# Side-chain swaps in a minibinder for D-aminoacyl-tRNA deacylase

Our target is a bacterial D-aminoacyl-tRNA deacylase.

Target sequence: MKIVVQRSLQSSVTVNNEVVGTIPKGMVLLVCMEKSDTDQSVQKAAEKILNLRIFSDSEGRMNENISKSGGEILAVSQFTLSWPGKKGNRPSFDNSMEPELANNFFEKFCNLLERSIVVKKGIFGENMQVTIGNDGPVTFFLEF

Starting minibinder: GMTALERAKKIAQEFVDANDLIVVGEFVYESETAVYARNKLRDKDDPNGDILTLTVIMPKPPKQ

A model of the two together, with the target as the first chain:
Amino acid sequence: MKIVVQRSLQSSVTVNNEVVGTIPKGMVLLVCMEKSDTDQSVQKAAEKILNLRIFSDSEGRMNENISKSGGEILAVSQFTLSWPGKKGNRPSFDNSMEPELANNFFEKFCNLLERSIVVKKGIFGENMQVTIGNDGPVTFFLEF
Amino acid sequence: GMTALERAKKIAQEFVDANDLIVVGEFVYESETAVYARNKLRDKDDPNGDILTLTVIMPKPPKQ
């Protein structure tokens, strides 16, 4: 499971010229479900995301998780993260989970996050315009 | 100031310290446009714990 985490100010997702999700601050998650992912890996990833300390405390240090910072999550499925990028110039996504199953696991992941944090989502499988107000910039690429 | 590589390593170390992790492997890759500081991480107090791979991506200045 691969996730790009961007610490965010205002961010949004637009589909067919309509805003389908927006957050005032928190994280943007670009999420790739891979063939090896299980219910356990999804649960572990969700727990890690909620507990990550990447938000500034009163002294400007990365010390607060998203709940303490008062942030929200904008989650977007991004299967292209499965491509390692080292060989050739044509992307290959062979490690990406099949779309229907990937959608199911993406929804499970979001539901686990929603137990603790407001989660806004894109629309799985649609062309999306994602506008990201990266706060920093701070961008992490995590592999679970 | 700091180079892109130095910033990437500093941010990775801040993440590691803030989240009580230890580094058990590292690899740096540089392209024309970015630095990729890749770290294999484990929870400090769990020697048999799962490995989290963290990559910090730091853009390079396009030119000086």
């Amino acid at each position: 499971m691969k996730i790009v985490v961007q610490r965010s100010l205002q961010s949004s997702v637009t589909v067919n010229n309509e805003v389908v999700g927006t957050i005032p601050k928190g994280m943007v998650l670009l999420v790739c479900m891979e063939k090896s992912d299980t219910d356990q890996s999804v649960q572990k990833a969700a727990e890690k995301i909620l507990n990550l300390r990447i938000f500034s405390d009163s002294e400007g240090r990365m010390n607060e998780n998203i709940s303490k910072s008062g942030g929200e999550i904008l989650a977007v499925s991004q299967f292209t993260l499965s491509w390692p990028g080292k060989k050739g110039n044509r992307p290959s996504f062979d490690n990406s989970m099949e779309p229907e199953l990937a959608n199911n696991f993406f929804e499970k992941f979001c539901n686990l996050l929603e137990r603790s944090i407001v989660v806004k989502k894109g629309i799985f499988g649609e062309n999306m315009q994602v506008t990201i107000g990266n706060d920093g910039p701070v961008t992490f690429f995590l592999e679970f | 100031g700091m180079t892109a590589l130095e910033r990437a390593k500093k941010i990775a170390q801040e993440f590691v310290d803030a989240n009580d992790l230890i580094v058990v492997g590292e690899f740096v890759y540089e392209s024309e446009t970015a630095v990729y500081a890749r770290n294999k991480l484990r929870d400090k107090d769990d020697p048999n714990g799962d490995i989290l791979t963290l990559t910090v991506i730091m853009p390079k200045p396009p030119k000086q």

Every structure and every change in binding here is a computed prediction, and none has been measured.

## Ile11Val, Phe15Tyr, Leu21Ile and Val56Lys

We begin with binder Ile11, Phe15 and Val56, which all lean on target Phe140. Phe15 also meets the target's Leu52 and Ile54, while binder Leu21 grazes target Lys48.

These swaps are worth a look, because they are predicted to impair binding. No reliable pose emerges. Bringing a hydroxyl and a charge to an oily patch may be costly, but we cannot separate the swaps. The starting design remains the incumbent, our best so far.

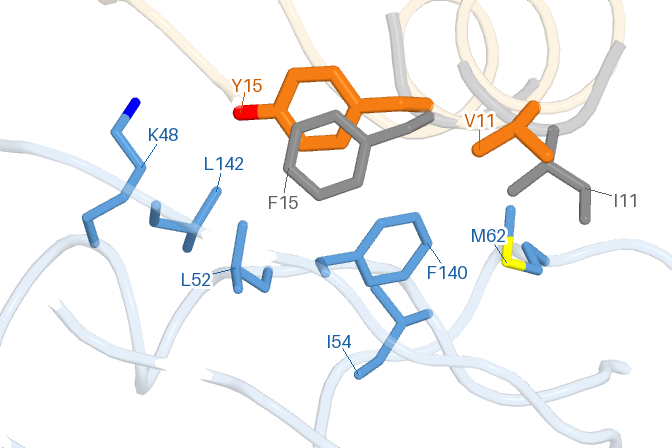
Phe15Tyr and Ile11Val, laid onto the earlier pose near target Leu52, Ile54 and Phe140, with old side chains gray, new ones orange and target residues blue. Throughout, dashed lines are the polar contacts of just the one model drawn; the description keeps to bonds found in a majority of the models.

## Leu21Tyr, Phe27Ser, Tyr29Arg and Asp43Glu

On the binder's second strand, Asp43 forms a salt bridge with target Lys48. On the first, Leu21 brushes that lysine, while Phe27 and Tyr29 make no lasting target contact.

Predicted binding improves, tentatively, and this variant becomes the incumbent. Glu43 keeps the bridge, Tyr21 still only brushes the lysine, and Ser27 and Arg29 stay clear. Elsewhere, binder Ile57 gains backbone hydrogen bonding and packing with target Thr139, and binder Pro59 settles against target Pro137. Longer strand pairing may explain the gain, whichever swap brings it about.

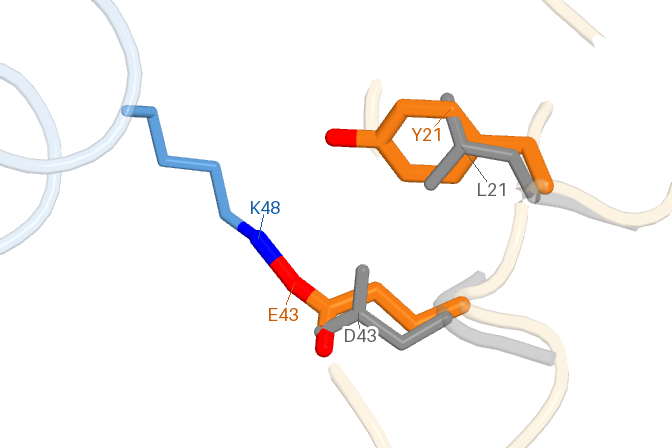
Asp43Glu and Leu21Tyr beside target Lys48.

## Asn19Ala, Glu43Pro and Ile57Asp

Asn19, in the binder's helix, touches target Leu52 and Arg53 and hydrogen-bonds to the arginine's backbone. Binder Glu43 pairs with target Lys48, and binder Ile57 with target Thr139.

Predicted affinity falls far below the incumbent's, with no dependable pose. Each swap is suspect: alanine has no side-chain hydrogen bond to offer, proline disrupts strands, and aspartate is a poor strand former.

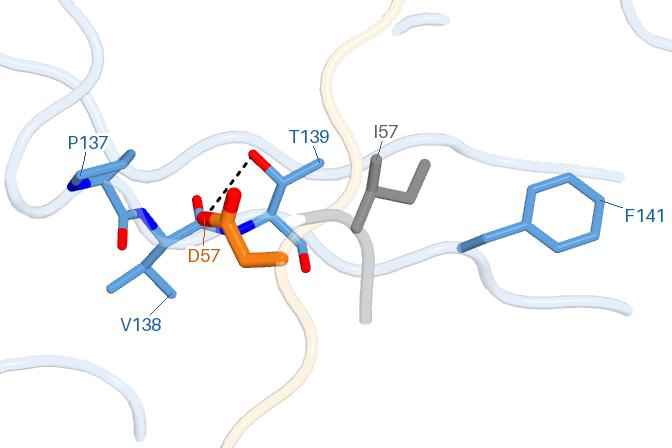
Ile57Asp near target Pro137, Val138, Thr139 and Phe141.

## Asn19Leu, Arg38Tyr and Thr53His

Again we replace the binder's Asn19, with its bond to the backbone of target Arg53. Binder Arg38 forms a salt bridge with target Glu143, and binder Thr53 lies against that glutamate, backbone bonded to backbone.

According to the structural model, binding decreases sharply, and the binder cannot be placed with confidence. Leucine lacks the amide and tyrosine lacks the charge, so lost polar anchors are a plausible cause. The incumbent stays.

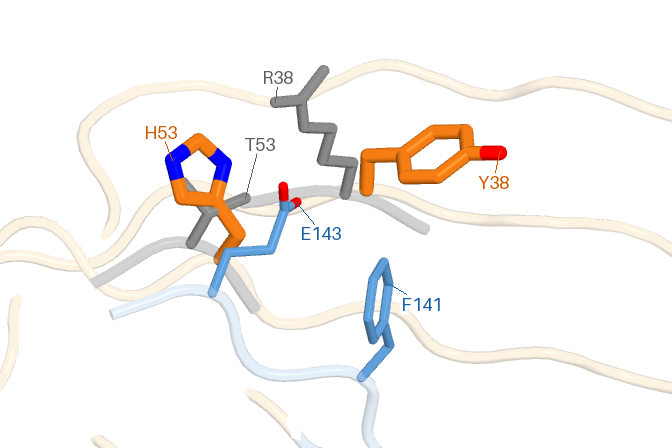
Thr53His and Arg38Tyr, laid onto the earlier pose near target Phe141 and Glu143.

## Asp20Glu, Ile22Thr and Thr53Val

In the incumbent, the binder's loop residue Asp20 just reaches target Arg53, Ile22 has no steady partner on the target, and Thr53 pairs with target Glu143.

This set deserves attention, because it is expected to impair binding. The pose becomes uncertain, and the contacts don't say why such modest changes matter. We keep none of them.

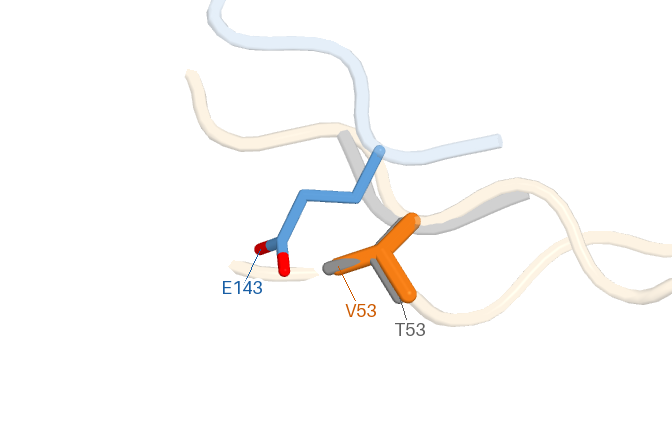
Thr53Val beside target Glu143.

## Phe15Thr, Leu54Met and Met58Ala

Binder Phe15 spans the target's Leu52, Ile54 and Phe140. On the binder's third strand, Leu54 rests against target Phe140 and Leu142, and Met58 skims target Pro137.

Modelled binding is, tentatively, much reduced, and no trustworthy pose remains. Threonine probably cannot cover the nonpolar surface that a phenyl ring does, though the other swaps may contribute. The incumbent stands.

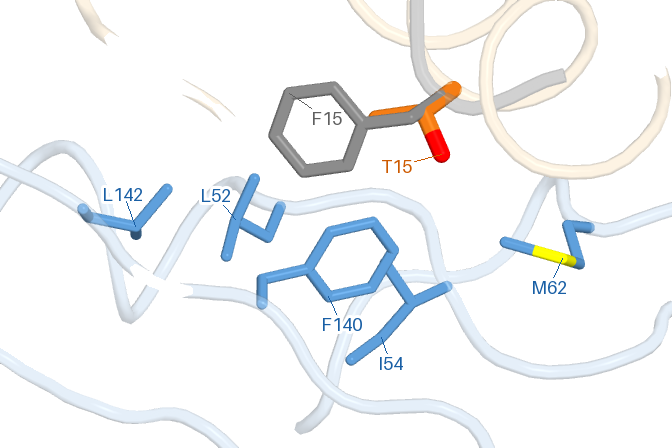
Phe15Thr near target Leu52, Ile54, Met62, Phe140 and Leu142.

## Ala37Val, Asn39Gln and Thr53Val

Ala37 and Asn39 sit on the binder's second strand without steady target contacts. Binder Thr53 runs alongside target Glu143.

Predicted affinity improves on the incumbent's, so we carry all three forward. Val53 keeps both the backbone bond and the packing, while Val37 and Gln39 stay off the target. Valine suits strands and may steady the sheet. But Thr53Val also appeared in a losing variant, so its companions seem to matter.

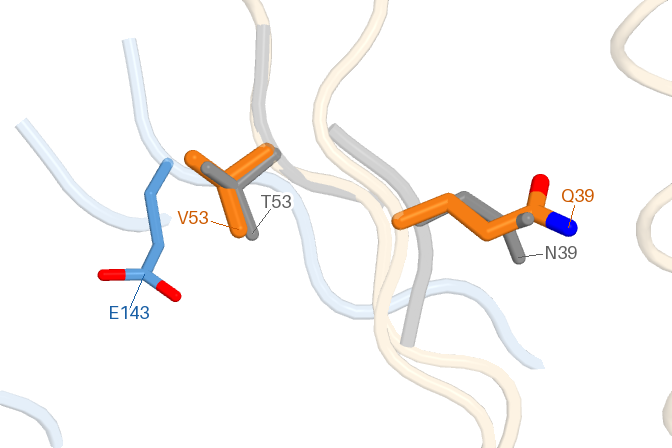
Thr53Val and Asn39Gln, with target Glu143.

## Leu52Val and Val53Gly

These are neighbors on the binder's third strand. Its Leu52 contacts target Leu142 and Phe144, and its Val53 lies against target Glu143.

The model predicts that binding decreases, and the incumbent holds. Val52 reaches Phe144 but loses Leu142; Gly53 keeps the backbone bond but loses the packing. Binder Asp20 gains a salt bridge to target Arg53, apparently too little to offset a thinner, more flexible strand.

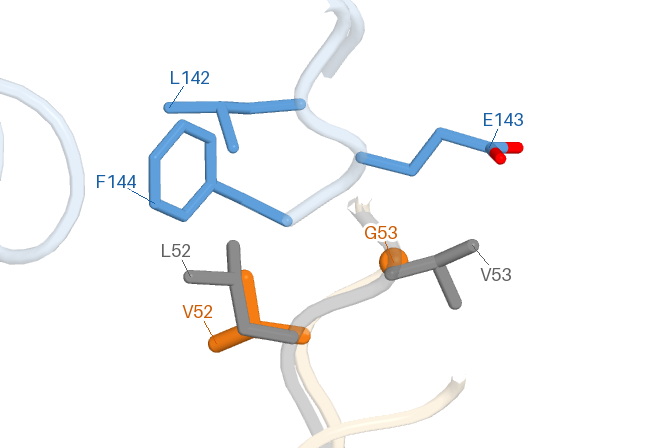
Val53Gly and Leu52Val opposite target Leu142, Glu143 and Phe144.

## Ile11Ser, Glu14Ala and Arg38Ala

In the binder's helix, Ile11 presses on target Phe140 and Glu14 grazes target Met62. Binder Arg38 supplies the salt bridge to target Glu143.

This trio is instructive, because it is predicted to impair binding. Ser11 hardly reaches Phe140, Ala14 still grazes Met62, and Ala38 loses the target. Binder Phe15 picks up target Leu142, and binder Asp20 bridges to target Arg53. The lost charge pair and reduced packing probably outweigh these gains, and we keep the incumbent.

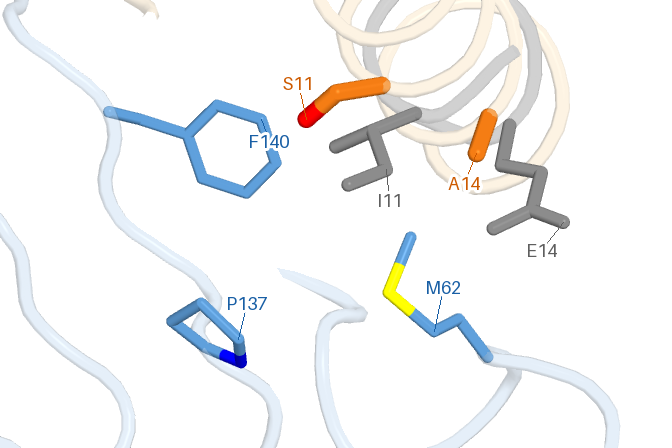
Ile11Ser and Glu14Ala near target Met62, Pro137 and Phe140.

## Glu14Asp, Arg38His and Leu54Ile

Here binder Glu14 lightly touches target Met62, binder Arg38 pairs with target Glu143, and binder Leu54 covers target Phe140 and Leu142.

Computed binding is, tentatively, far weaker, with no convincing pose. Histidine is short and mostly neutral, so it likely cannot replace the salt bridge. Aspartate in a helix and earlier branching at position 54 could also hurt. Nothing carries forward.

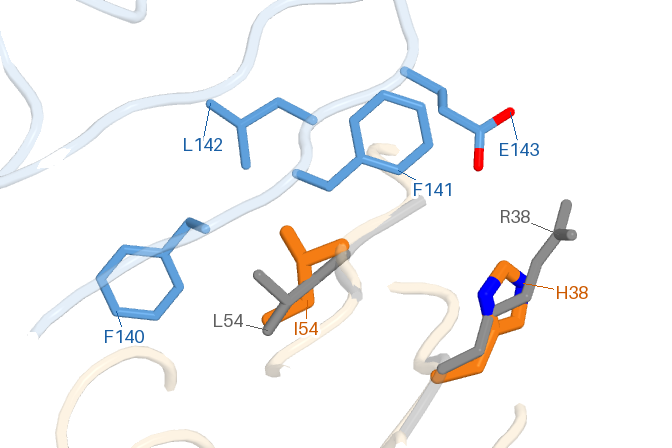
Leu54Ile and Arg38His opposite target Phe140, Phe141, Leu142 and Glu143.

## Ile11Ala, Val24Leu and Arg38Lys

We return to binder Ile11, against target Phe140, and binder Arg38, against target Glu143. Val24, on the binder's first strand, has no steady target contact.

Predicted affinity shows no real departure from the incumbent, which stays. Ala11 only skims Phe140 and Leu24 stays clear, but Lys38 preserves the salt bridge. Again binder Phe15 gains target Leu142, and binder Asp20 gains target Arg53. Compared with the Arg38Ala variant, this suggests that the positive charge matters, though gains and losses could be cancelling.

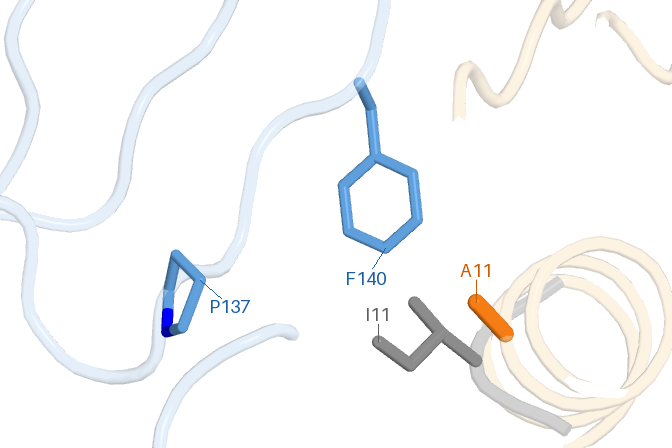
Ile11Ala near target Pro137 and Phe140.

## Val24Leu and Ala34His

Now we change the binder's first and second strands, where neither Val24 nor Ala34 makes a lasting target contact.

According to the model, binding increases greatly, and we have a new incumbent. Neither new side chain holds on to the target, so direct contacts don't explain it. The pair may help the binder's own fold, and we cannot credit either alone.

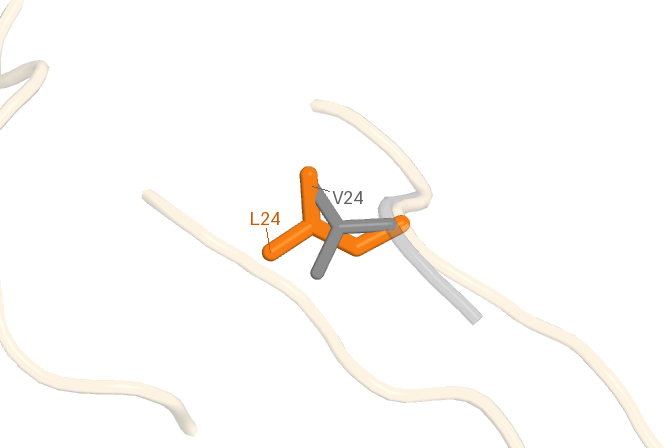
Val24Leu, with no target residue close enough to draw.

## Glu14Gln, Tyr21Ser and Pro59Lys

In this incumbent, binder Glu14 rests on target Met62, binder Tyr21 hydrogen-bonds to target Lys48, and binder Pro59 sits against target Pro137.

These swaps merit a look, because they are expected to impair binding. Gln14 keeps its contact, but Ser21 and Lys59 lose theirs. Binder Ile57 lets go of target Thr139, and binder Asn19 of target Leu52, although binder Ala18 gains target Met62. Serine is probably too short, and the end of the strand seems to peel away. The incumbent remains.

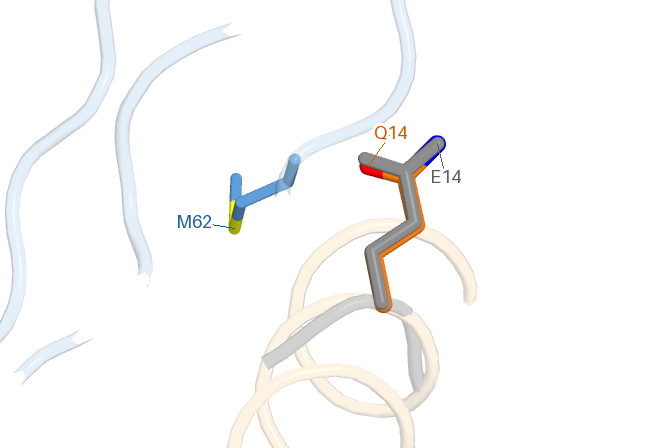
Glu14Gln beside target Met62.

## Asp20Glu, Glu43Leu and Leu54Lys

Binder Asp20 now has no steady target partner. Binder Glu43 bridges to target Lys48, and binder Leu54 lies over target Phe140 and Leu142.

Predicted binding improves, tentatively, and this becomes the incumbent. Glu20 brushes target Arg53, Leu43 gives up the bridge and only grazes Lys48, and Lys54 keeps both hydrophobic contacts, presumably through its long carbon chain. Binder Ala18 gains target Met62, while binder Asn19 loses target Leu52 and binder Leu52 loses target Leu142. These contacts offer no clear reason for the gain, but the bridge from position 43 appears dispensable.

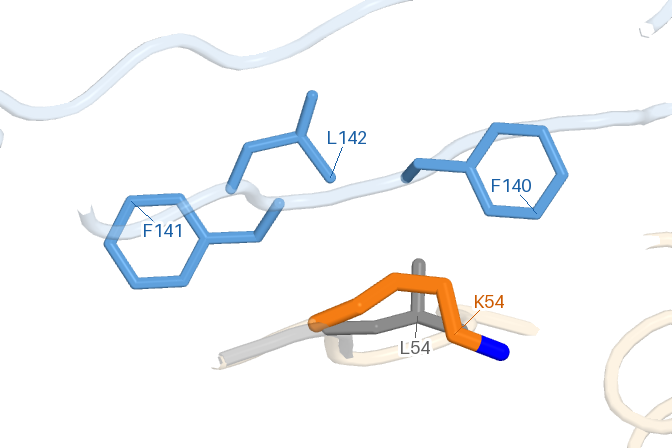
Leu54Lys near target Phe140, Phe141 and Leu142.

## Ile11Leu, Asn19Ala and Leu43Met

Binder Ile11 now contacts target Val138 and Phe140. Binder Asn19 still bonds to the backbone of target Arg53, and binder Leu43 skims target Lys48.

Predicted affinity declines steeply from the incumbent's, and no reliable pose is found. Every variant lacking Asn19 has behaved this way, which points to its hydrogen bond, although it is never changed alone. We keep the incumbent.

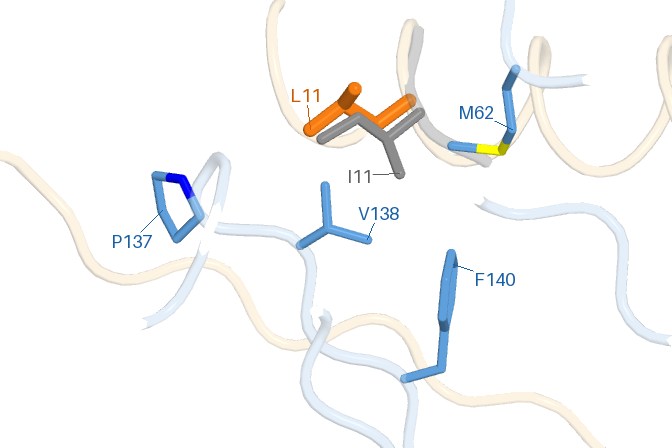
Ile11Leu, laid onto the earlier pose near target Met62, Pro137, Val138 and Phe140.

## Tyr21Met, Ile51Gln and Leu52Glu

The binder's Tyr21 hydrogen-bonds to target Lys48, its loop residue Ile51 grazes target Glu143, and its Leu52 leans on target Phe144.

The model predicts a large decrease in binding, so the incumbent stays. Met21 merely brushes Lys48, Gln51 loses contact, and Glu52 trades Phe144 for a salt bridge with Lys48. An exposed charge pair probably cannot repay the lost packing and hydrogen bond.

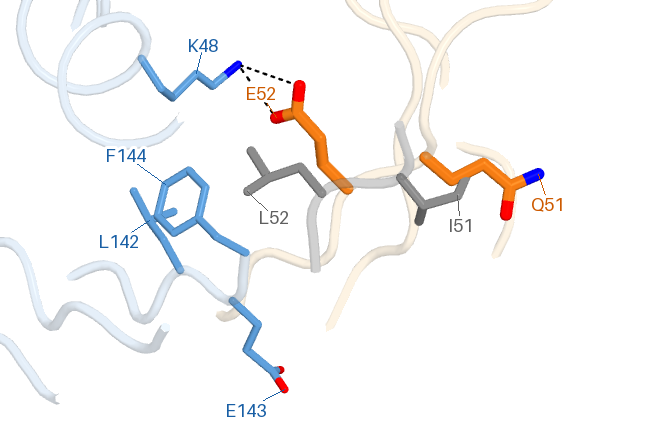
Leu52Glu and Ile51Gln near target Lys48, Leu142, Glu143 and Phe144.

## What this target wants from a binder

Our best design carries Asp20Glu, Leu21Tyr, Val24Leu, Phe27Ser, Tyr29Arg, Ala34His, Ala37Val, Asn39Gln, Asp43Leu, Thr53Val and Leu54Lys. It is predicted to bind far better than the start, with a confidently modelled interface.

Final minibinder: GMTALERAKKIAQEFVDANEYIVLGESVRESETHVYVRQKLRLKDDPNGDILVKTVIMPKPPKQ

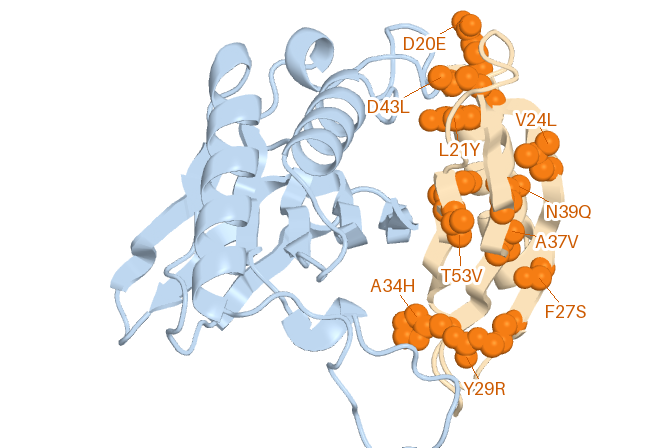
The final complex, with the target pale blue, the binder pale orange and side chains that differ from the start as orange spheres.

The predictions favor a strand paired with the target's own: binder Val53, Thr55 and Ile57 bond backbone to backbone with target Glu143, Phe141 and Thr139, and binder Pro59 meets target Pro137.

They favor nonpolar cover around target Phe140, supplied by binder Ile11, Phe15, Val56 and the carbon chain of Lys54, with binder Leu52 on target Phe144. Around that core, they favor the binder's Asn19 amide for the backbone of target Arg53, its Tyr21 hydroxyl for target Lys48, and a positive side chain at its position 38 for target Glu143. Binder Asp50 also retains its salt bridge to target Lys44.

They disfavor variants that replace the binder's Phe15 or Asn19, neutralize its position 38, shrink or charge its Leu52, or put glycine or aspartate in the pairing strand. These lessons come from grouped swaps, and the large predicted gain from Val24Leu with Ala34His suggests that residues away from the interface deserve attention too.